# Side-chain choices in a minibinder against FlhC

A binder at this site has to cover exposed nonpolar side chains while accommodating the charges, hydroxyls and backbone groups that lie among them. Burying a greasy surface is favorable, but taking water from a polar group is costly unless a new partner replaces it. The target is the flagellar transcriptional regulator FlhC from Cupriavidus metallidurans, and the binder is a 93-residue helical protein. Every structure and binding outcome here is a prediction from a modeled interface, not a measurement.

Target sequence: MTTRKSVLREVEEFRLAVELVELGARLQVLESEVAISRDRLTRLYKELRGVSPPKGQLPSSPEWFLTWRPNVHASLFLSAYRFLMAQGKQSRIRCIVSAYRLYVEHISLIGEDLTLSFTRAWTMLRFLDSGTLVSSTCKCCGGSFVRHKYDLQTNFVCGLCAPPPRAAKGKKLATSAEPFVVPEDLQQTISIEPAAMNRPKDAPLRRMGSLKP

Starting binder sequence: MEMIRRIEDKLVDQMDHAVAYAEDLAEVLEAVERYAAKLFPIYGIHPAVKDELDEQLEAFREYVRAGDGTLDREEFDAFADERLARMRRAIRR

Co-folded model of the target and the binder:
């Protein structure tokens, strides 16, 4: 913890904290990601959500991510996260936020329930960092998907390419951890450029930090 | 794979709408880049589909690059219709 803070840095920390609360982040996620005291984060949370932050531990089971629907949703998020990290233009937490927004948009486009909360997406990345979960390349589609570290198979097929026979029956009408409506001025805080192998980047840079993408 | 194809279809429809209402080539390019930014992070796109989509998006970029910024509505719509049809055929394959 530094003994001196820039006013501009503090404004950015608060903007990030607001965005995380609005995405549904738990207090423990906020404490990990922003340099703001617990007391101030608790007050901010209450101001934004109208209730005190929930108590209790974060989800601690890596096995949840291995069931079919959570695995597919987590892998969609992970793909977006890695794509954005590879661009090298955003901090890690900004890539997490942007990837989660893409995941929400993709699932919402097809009218499906959001299975993956922001806190679970964040927690999944911690499991990947620790090596408790790993990713593998699907032999059918080539995409990277989440799997258990101790799975001894050598040729992996993801849940998109080999869904279980009852995939449709497992659909839920609602999730217990839903993101709330994100203010328009925070939805597209970072311009996202496509990853294009060997293509020139001729397009003008879009306005940064505006309400427009 | 059906989930991914549904997402791809919806994104193509968004781009189709955006280019149909574009008033100049800068707006066409903006629509193309917005579509690409939403599409290419998606896990599970079949490589052949990804290659075809890449090719068609590059065709839009070349069209914009070759122009003077103004949009000839009839010429562009004919061009765009063919590109979008190829994209949709690749997705639905």
């Amino acid at each position: 913890m530094t003994t001196r803070k820039s006013v501009l840095r503090e404004v950015e920390e608060f903007r990030l904290a607001v965005e995380l609360v609005e995405l549904g982040a738990r207090l423990q996620v906020l404490e990990s990601e922003v340099a703001i005291s617990r007391d101030r984060l608790t007050r901010l949370y209450k101001e934004l959500r109208g209730v005190s932050p929930p108590k209790g531990q974060l989800p601690s089971s890596p096995e949840w991510f291995l069931t079919w629907r959570p695995n597919v949703h987590a892998s969609l998020f992970l793909s977006a996260y890695r794509f954005l990290m590879a661009q090298g233009k955003q901090s890690r937490i900004r890539c997490i936020v942007s990837a989660y927004r893409l995941y929400v948009e993709h699932i919402s486009l097809i009218g499906e329930d959001l299975t993956l909360s922001f806190t679970r997406a964040w927690t999944m990345l911690r499991f990947l960092d620790s090596g408790t979960l790993v990713s593998s390349t699907c032999k059918c589609c080539g995409g990277s998907f989440v799997r258990h570290k101790y799975d001894l198979q050598t040729n992996f097929v993801c849940g998109l390419c080999a869904p279980p026979p009852r995939a449709a029956k497992g659909k839920k009408l609602a999730t217990s951890a839903e993101p709330f409506v994100v203010p328009e001025d925070l939805q597209q805080t970072i311009s996202i450029e496509p990853a294009a192998m060997n293509r020139p980047k001729d397009a003008p840079l879009r306005r940064m930090g505006s309400l427009k993408p | 794979m059906e989930m991914i194809r549904r997402i791809e279809d919806k994104l193509v429809d968004q781009m189709d709408h955006a280019v149909a209402y574009a008033e100049d080539l800068a707006e066409v390019l903006e629509a193309v880049e917005r579509y690409a930014a939403k599409l290419f992070p998606i896990y599970g796109i079949h490589p052949a589909v990804k290659d075809e989509l890449d090719e068609q998006l590059e065709a839009f970029r070349e069209y914009v690059r070759a122009g003077d910024g103004t949009l000839d509505r009839e010429e562009f719509d004919a061009f765009a219709d063919e590109r979008l049809a190829r994209m949709r055929r690749a997705i639905r394959r």

Every change is made in the binder, and each variant is built on, and compared with, the best design so far.

## Variant 1: Arg6 to Glu

Problem: Arg6, in the binder's first helix, rests against target Ile110, hydrogen-bonds to its backbone and forms a salt bridge with target Glu112. What happens when Glu reverses its charge?

Solution: The variant ranks about the same, so the starting design stays. Glu6 still touches Ile110 but loses both polar interactions. The binder repositions and its Asp16 pairs with target Arg207, which may offset the loss.

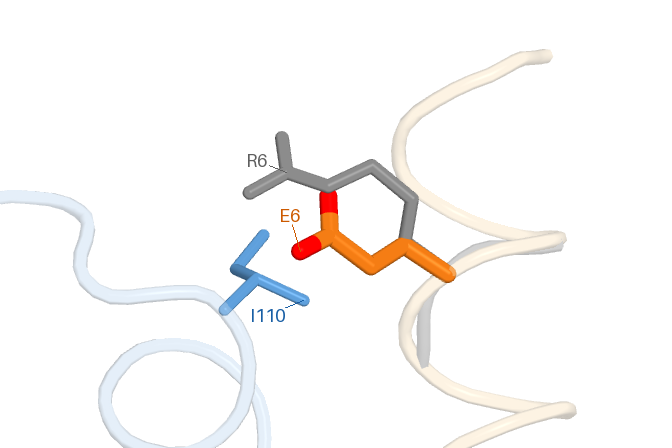
Arg6 to Glu beside target Ile110, with the old binder overlaid on the new pose, the old side chain gray, the new one orange and the target blue. The close-ups each come from a single predicted structure, whose polar contacts are dashed; the text counts only contacts that most of the models share.

## Variant 2: Leu29 to Glu and Ala37 to Leu

Problem: In the binder's second helix, Leu29 has no lasting contact with the target, and Ala37 only grazes target Leu102. How do Glu29 and Leu37 fare together?

Solution: By the model, this variant is far more likely to bind, and both changes carry forward. In an altered pose, Leu37 meets target Phe83, Ile192 and Met197, while Glu29 stays off the interface. Binder Gly44 also gains hydrogen bonds to target Ser79 and Ser144. Added nonpolar burial is a plausible cause, though this variant alone cannot apportion the credit.

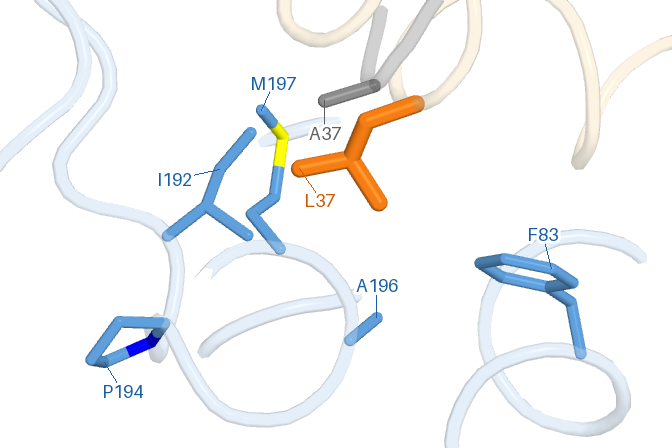
Ala37 to Leu, with target Phe83, Ile192, Pro194, Ala196 and Met197.

## Variant 3: Glu30 to Ala

Problem: Binder Glu30, also in the second helix, has no consistent partner on the target. Does trimming it to Ala matter?

Solution: The ranking hardly moves, and Glu30 stays. The binder settles differently, but Ala30 only brushes target Met197, so probably neither residue contributes much.

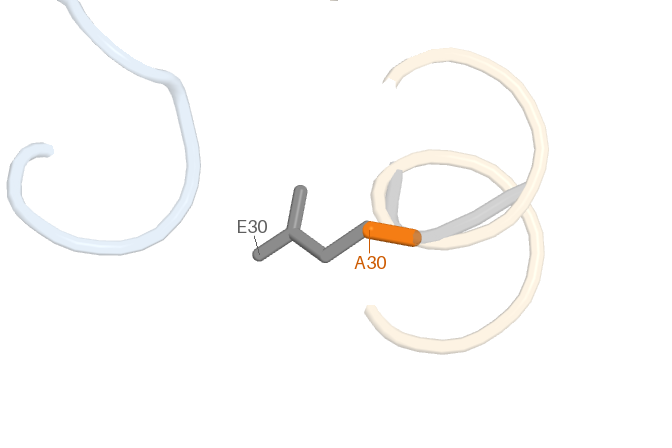
Glu30 to Ala, with the old binder overlaid on the new pose and no target residue near enough to draw.

## Variant 4: Leu37 to Ala

Problem: Binder Leu37 lies against target Phe83, Ile192 and Met197. What follows if it returns to Ala while binder Glu29 remains?

Solution: This variant ranks worse, so Leu37 is kept. Ala37 reaches only Met197, and a new salt bridge from binder Glu30 to target Arg199 does not make up the difference. With position 37 isolated, the result suggests that leucine's longer nonpolar reach supplies at least part of the earlier gain.

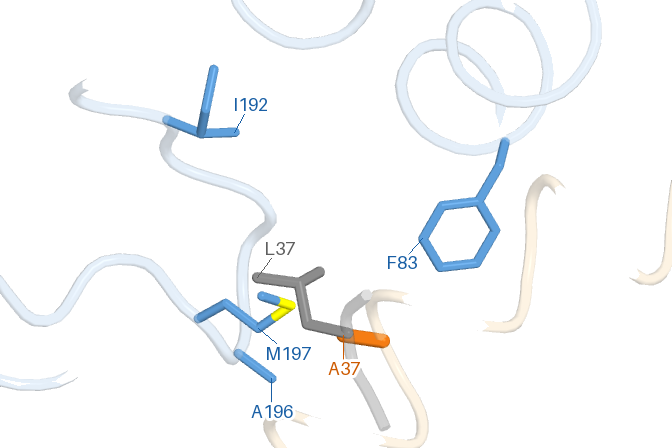
Leu37 to Ala, with target Phe83, Ile192, Ala196 and Met197.

## Variant 5: Pro47 to Tyr

Problem: Pro47, in the binder's third helix, sits on Gly142 and Gly143 of a target strand. How does Tyr compare?

Solution: The model makes binding less likely, and Pro47 stays. The binder moves, and Tyr47 touches Gly142 alone. Glycines leave their backbone exposed, and a compact proline ring probably fits that surface more closely than a long aromatic side chain.

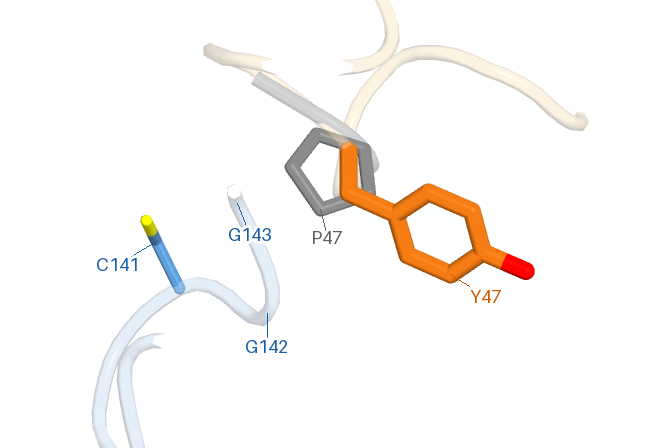
Pro47 to Tyr, with target Cys141, Gly142 and Gly143.

## Variant 6: Lys10 to Leu and Glu29 to Gln

Problem: Lys10, in the binder's first helix, leans on target Leu109, while binder Glu29 has no regular target partner. What do Leu10 and Gln29 do together?

Solution: The pair ranks worse, and neither change is kept. Leu10 touches target Leu109 and Ile110, but the binder shifts and its Arg6 loses the salt bridge to target Glu112. Variant 1 loses that bridge without penalty, so the contacts do not clearly explain the drop, and either change could be responsible.

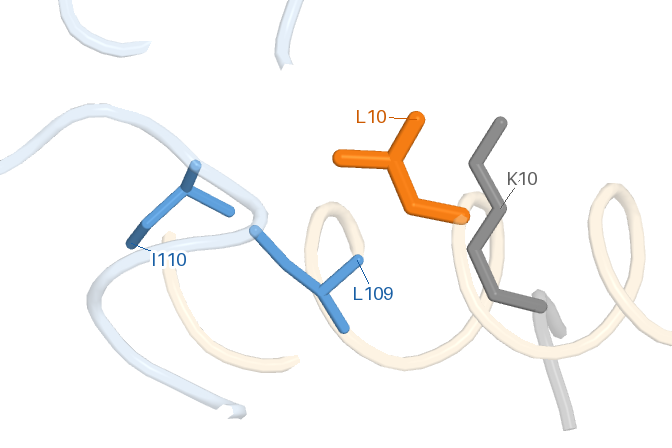
Lys10 to Leu, with target Leu109 and Ile110.

## Variant 7: Ile45 to Leu

Problem: Ile45, at the end of the binder's second helix, contacts target Ser75, Leu76 and Leu160. Does its isomer Leu behave differently?

Solution: It ranks slightly better and becomes part of the best design so far. In an adjusted pose, Leu45 keeps those neighbors and adds target Phe145. Moving the branch one carbon farther from the backbone may ease the fit.

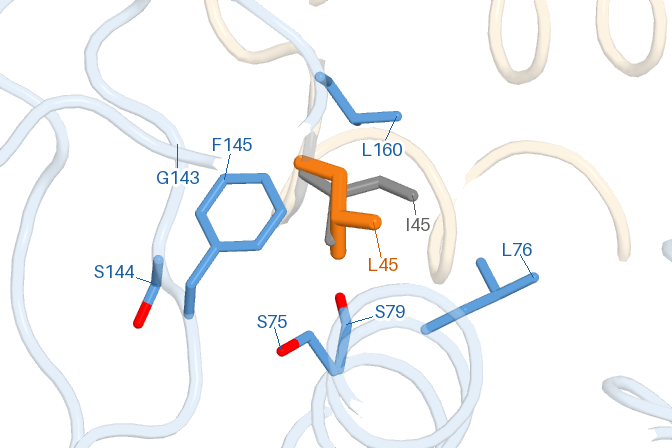
Ile45 to Leu, with target residues including Ser75, Leu76, Phe145 and Leu160.

## Variant 8: Phe40 to Gly

Problem: Phe40, in the binder's second helix, presses against target Phe83. What is the effect of replacing it with Gly?

Solution: The variant is more likely to bind, by the model, and Gly40 carries forward. Gly40 scarcely reaches Phe83, but the binder resettles. Its Pro41 now nestles against target Phe83 and Leu102, as it does in the starting design, and gains a backbone hydrogen bond with target Ala80. The bulky ring may have hindered this close approach, or glycine's flexibility may permit it.

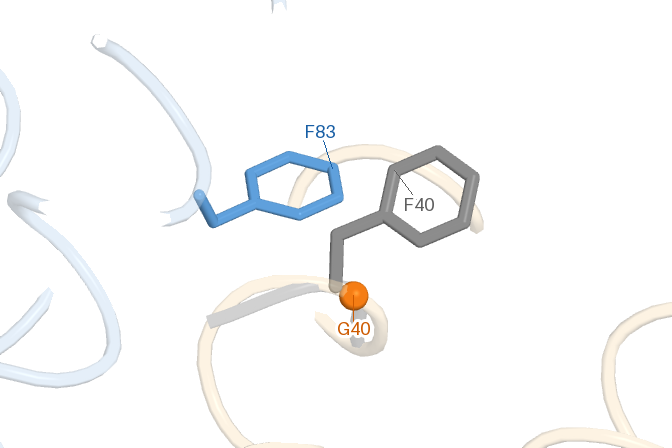
Phe40 to Gly beside target Phe83, with the old binder overlaid on the new pose.

## Variant 9: Arg6 to Gln

Problem: Binder Arg6 still engages target Ile110 and Glu112. How does neutral Gln perform there?

Solution: There is little difference in rank, and Arg6 remains. Gln6 only skims target Ile110 and Lys172, while binder Asp16 gains a salt bridge with target Lys212. As with Glu6, the arginine's interactions appear replaceable.

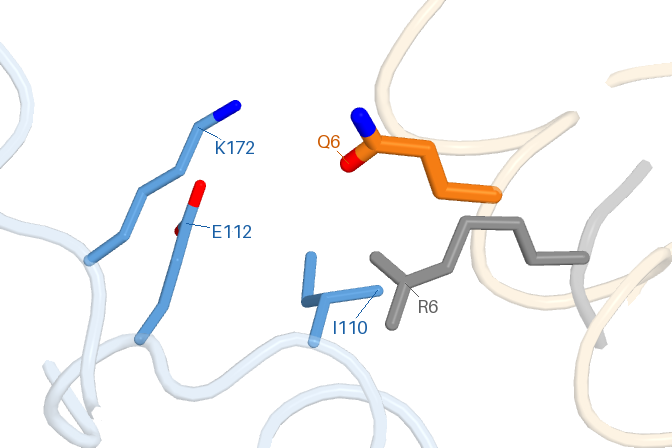
Arg6 to Gln, with target Ile110, Glu112 and Lys172.

## Variant 10: Asp13 to Trp

Problem: Asp13, in the binder's first helix, makes no persistent contact with the target. What does a large Trp do here?

Solution: The model finds binding about as likely as before, so Asp13 stays. Trp13 lies along target Lys201 through Pro204, touches target Arg207 and hydrogen-bonds to the Lys201 backbone. This stretch near the target's C-terminus may be too mobile to reward the added contact.

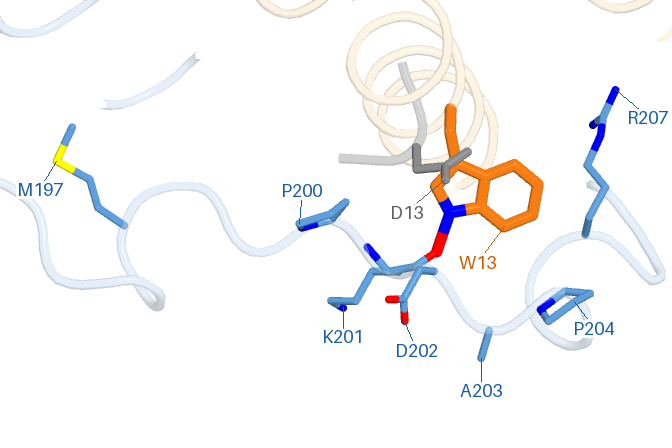
Asp13 to Trp, with target residues including Lys201, Asp202, Ala203, Pro204 and Arg207.

## Variant 11: Met3 to Ile

Problem: Met3, early in the binder's first helix, touches target Val72, Ile110 and Leu160. What happens with the shorter, branched Ile?

Solution: The two rank about level, and Met3 is retained. Ile3 contacts target Trp68 instead, so one nonpolar interaction may simply substitute for another.

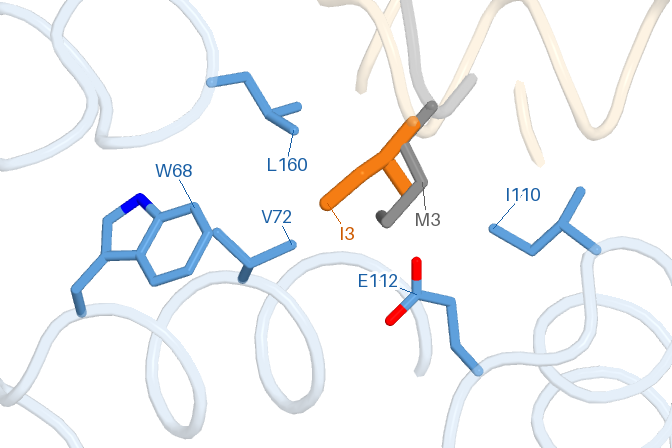
Met3 to Ile, with target Trp68, Val72, Ile110, Glu112 and Leu160.

## Variant 12: Arg34 to Phe

Problem: Arg34, in the binder's second helix, has no stable partner on the target. Does aromatic Phe alter the prediction?

Solution: The ranking is essentially unchanged, and Arg34 stays. Phe34 meets target Pro194 and Pro213. Aromatic rings often pair well with proline, but these partners also belong to the possibly mobile C-terminal region.

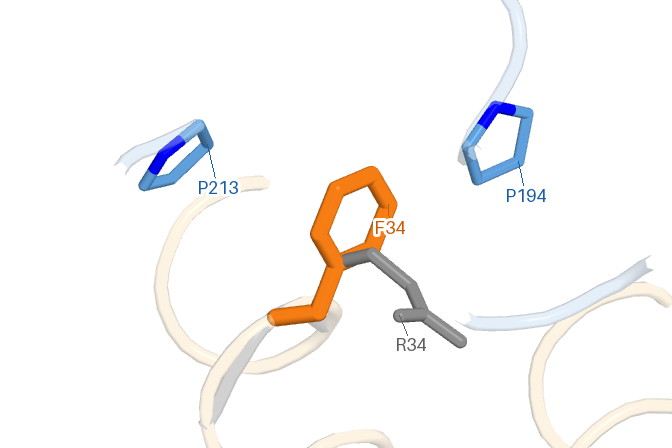
Arg34 to Phe near target Pro194 and Pro213, with the old binder overlaid on the new pose.

## Variant 13: Leu45 to Asn

Problem: In the best design so far, binder Leu45 contacts target Ser75, Leu76 and Leu160. How does polar Asn fare in its place?

Solution: It ranks about the same, and Leu45 is kept. Asn45 still touches Leu76 and hydrogen-bonds to the backbones of target Ser75 and Ser144, which may repay the lost nonpolar contact. Asn and Leu branch at the same carbon, unlike Ile, so shape may matter more here than greasiness.

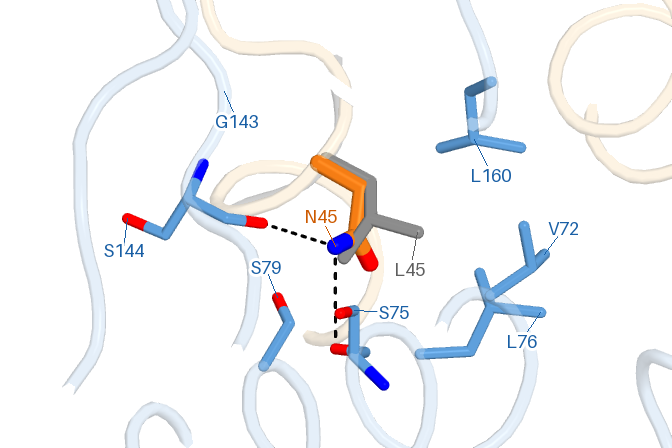
Leu45 to Asn, with target residues including Ser75, Leu76, Ser144 and Leu160.

## Variant 14: Gln14 to Arg and Asp77 to Leu

Problem: Gln14, in the binder's first helix, grazes target Leu109, and Asp77, in its fourth, forms a salt bridge with target Arg206. What comes of Arg14 and Leu77 together?

Solution: Binding is about equally likely, by the model, and neither change is adopted. Arg14 lies against target Leu109, Ile192 and Met197, while Leu77 trades the salt bridge for contact with target Lys201. A gain and a loss may cancel, or both changes may matter little.

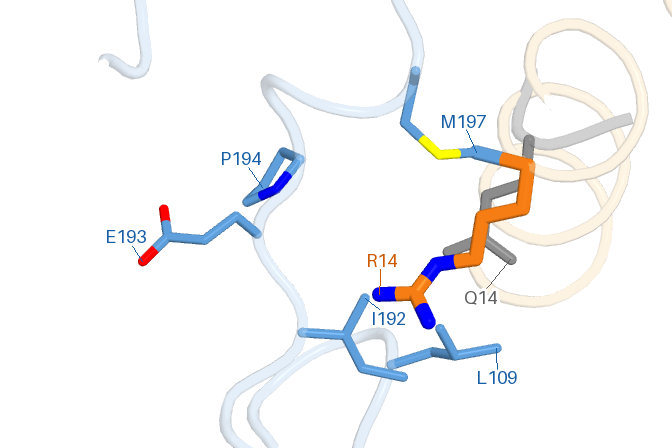
Gln14 to Arg, with target Leu109, Ile192, Glu193, Pro194 and Met197.

## The best design overall

Variant 8 is the best design and ranks far better than the start. It carries Leu29 to Glu, Ala37 to Leu, Phe40 to Gly and Ile45 to Leu.

Final binder sequence: MEMIRRIEDKLVDQMDHAVAYAEDLAEVEEAVERYALKLGPIYGLHPAVKDELDEQLEAFREYVRAGDGTLDREEFDAFADERLARMRRAIRR

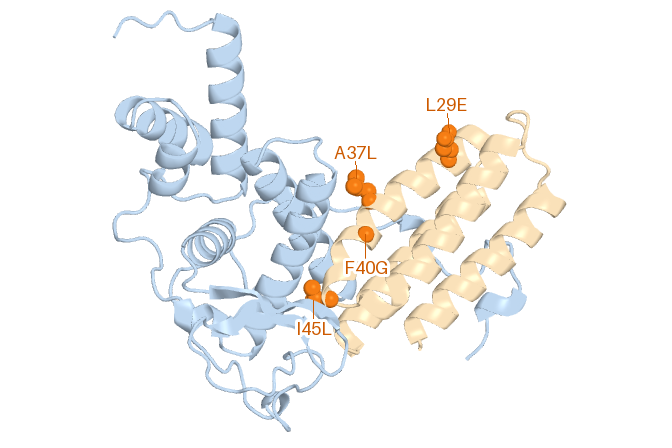
The whole final complex, with the target pale blue, the binder pale orange and side chains that differ from the start as orange spheres.

## What the predictions favor against FlhC

The final interface is modeled with confidence. The binder's Met1, Met3, Ile4, Ile7, Lys10 and Leu11 cover a largely nonpolar surface that includes target Val72, Leu109, Ile110 and Leu160. Binder Pro41 meets target Ala80, Phe83 and Leu102, and binder Gly44 hydrogen-bonds to target Ser79 and Ser144. Salt bridges join binder Lys38 to target Glu105, and binder Asp16, Asp77 and Asp81 to target Arg206 or Arg207. Most of these positions are never varied, so their individual worth is uncertain.

The clearest preferences lie between binder positions 37 and 47. The predictions favor Leu over Ala at 37, although Leu37 is not among the final model's contacts. They favor Gly over bulky Phe at 40, a side chain shaped like Leu or Asn at 45, and compact Pro over Tyr at 47. They disfavor combining Leu10 with Gln29, tolerate either charge or none at position 6, and give little reward for aromatic side chains at 13 or 34 that reach only the target's C-terminal region.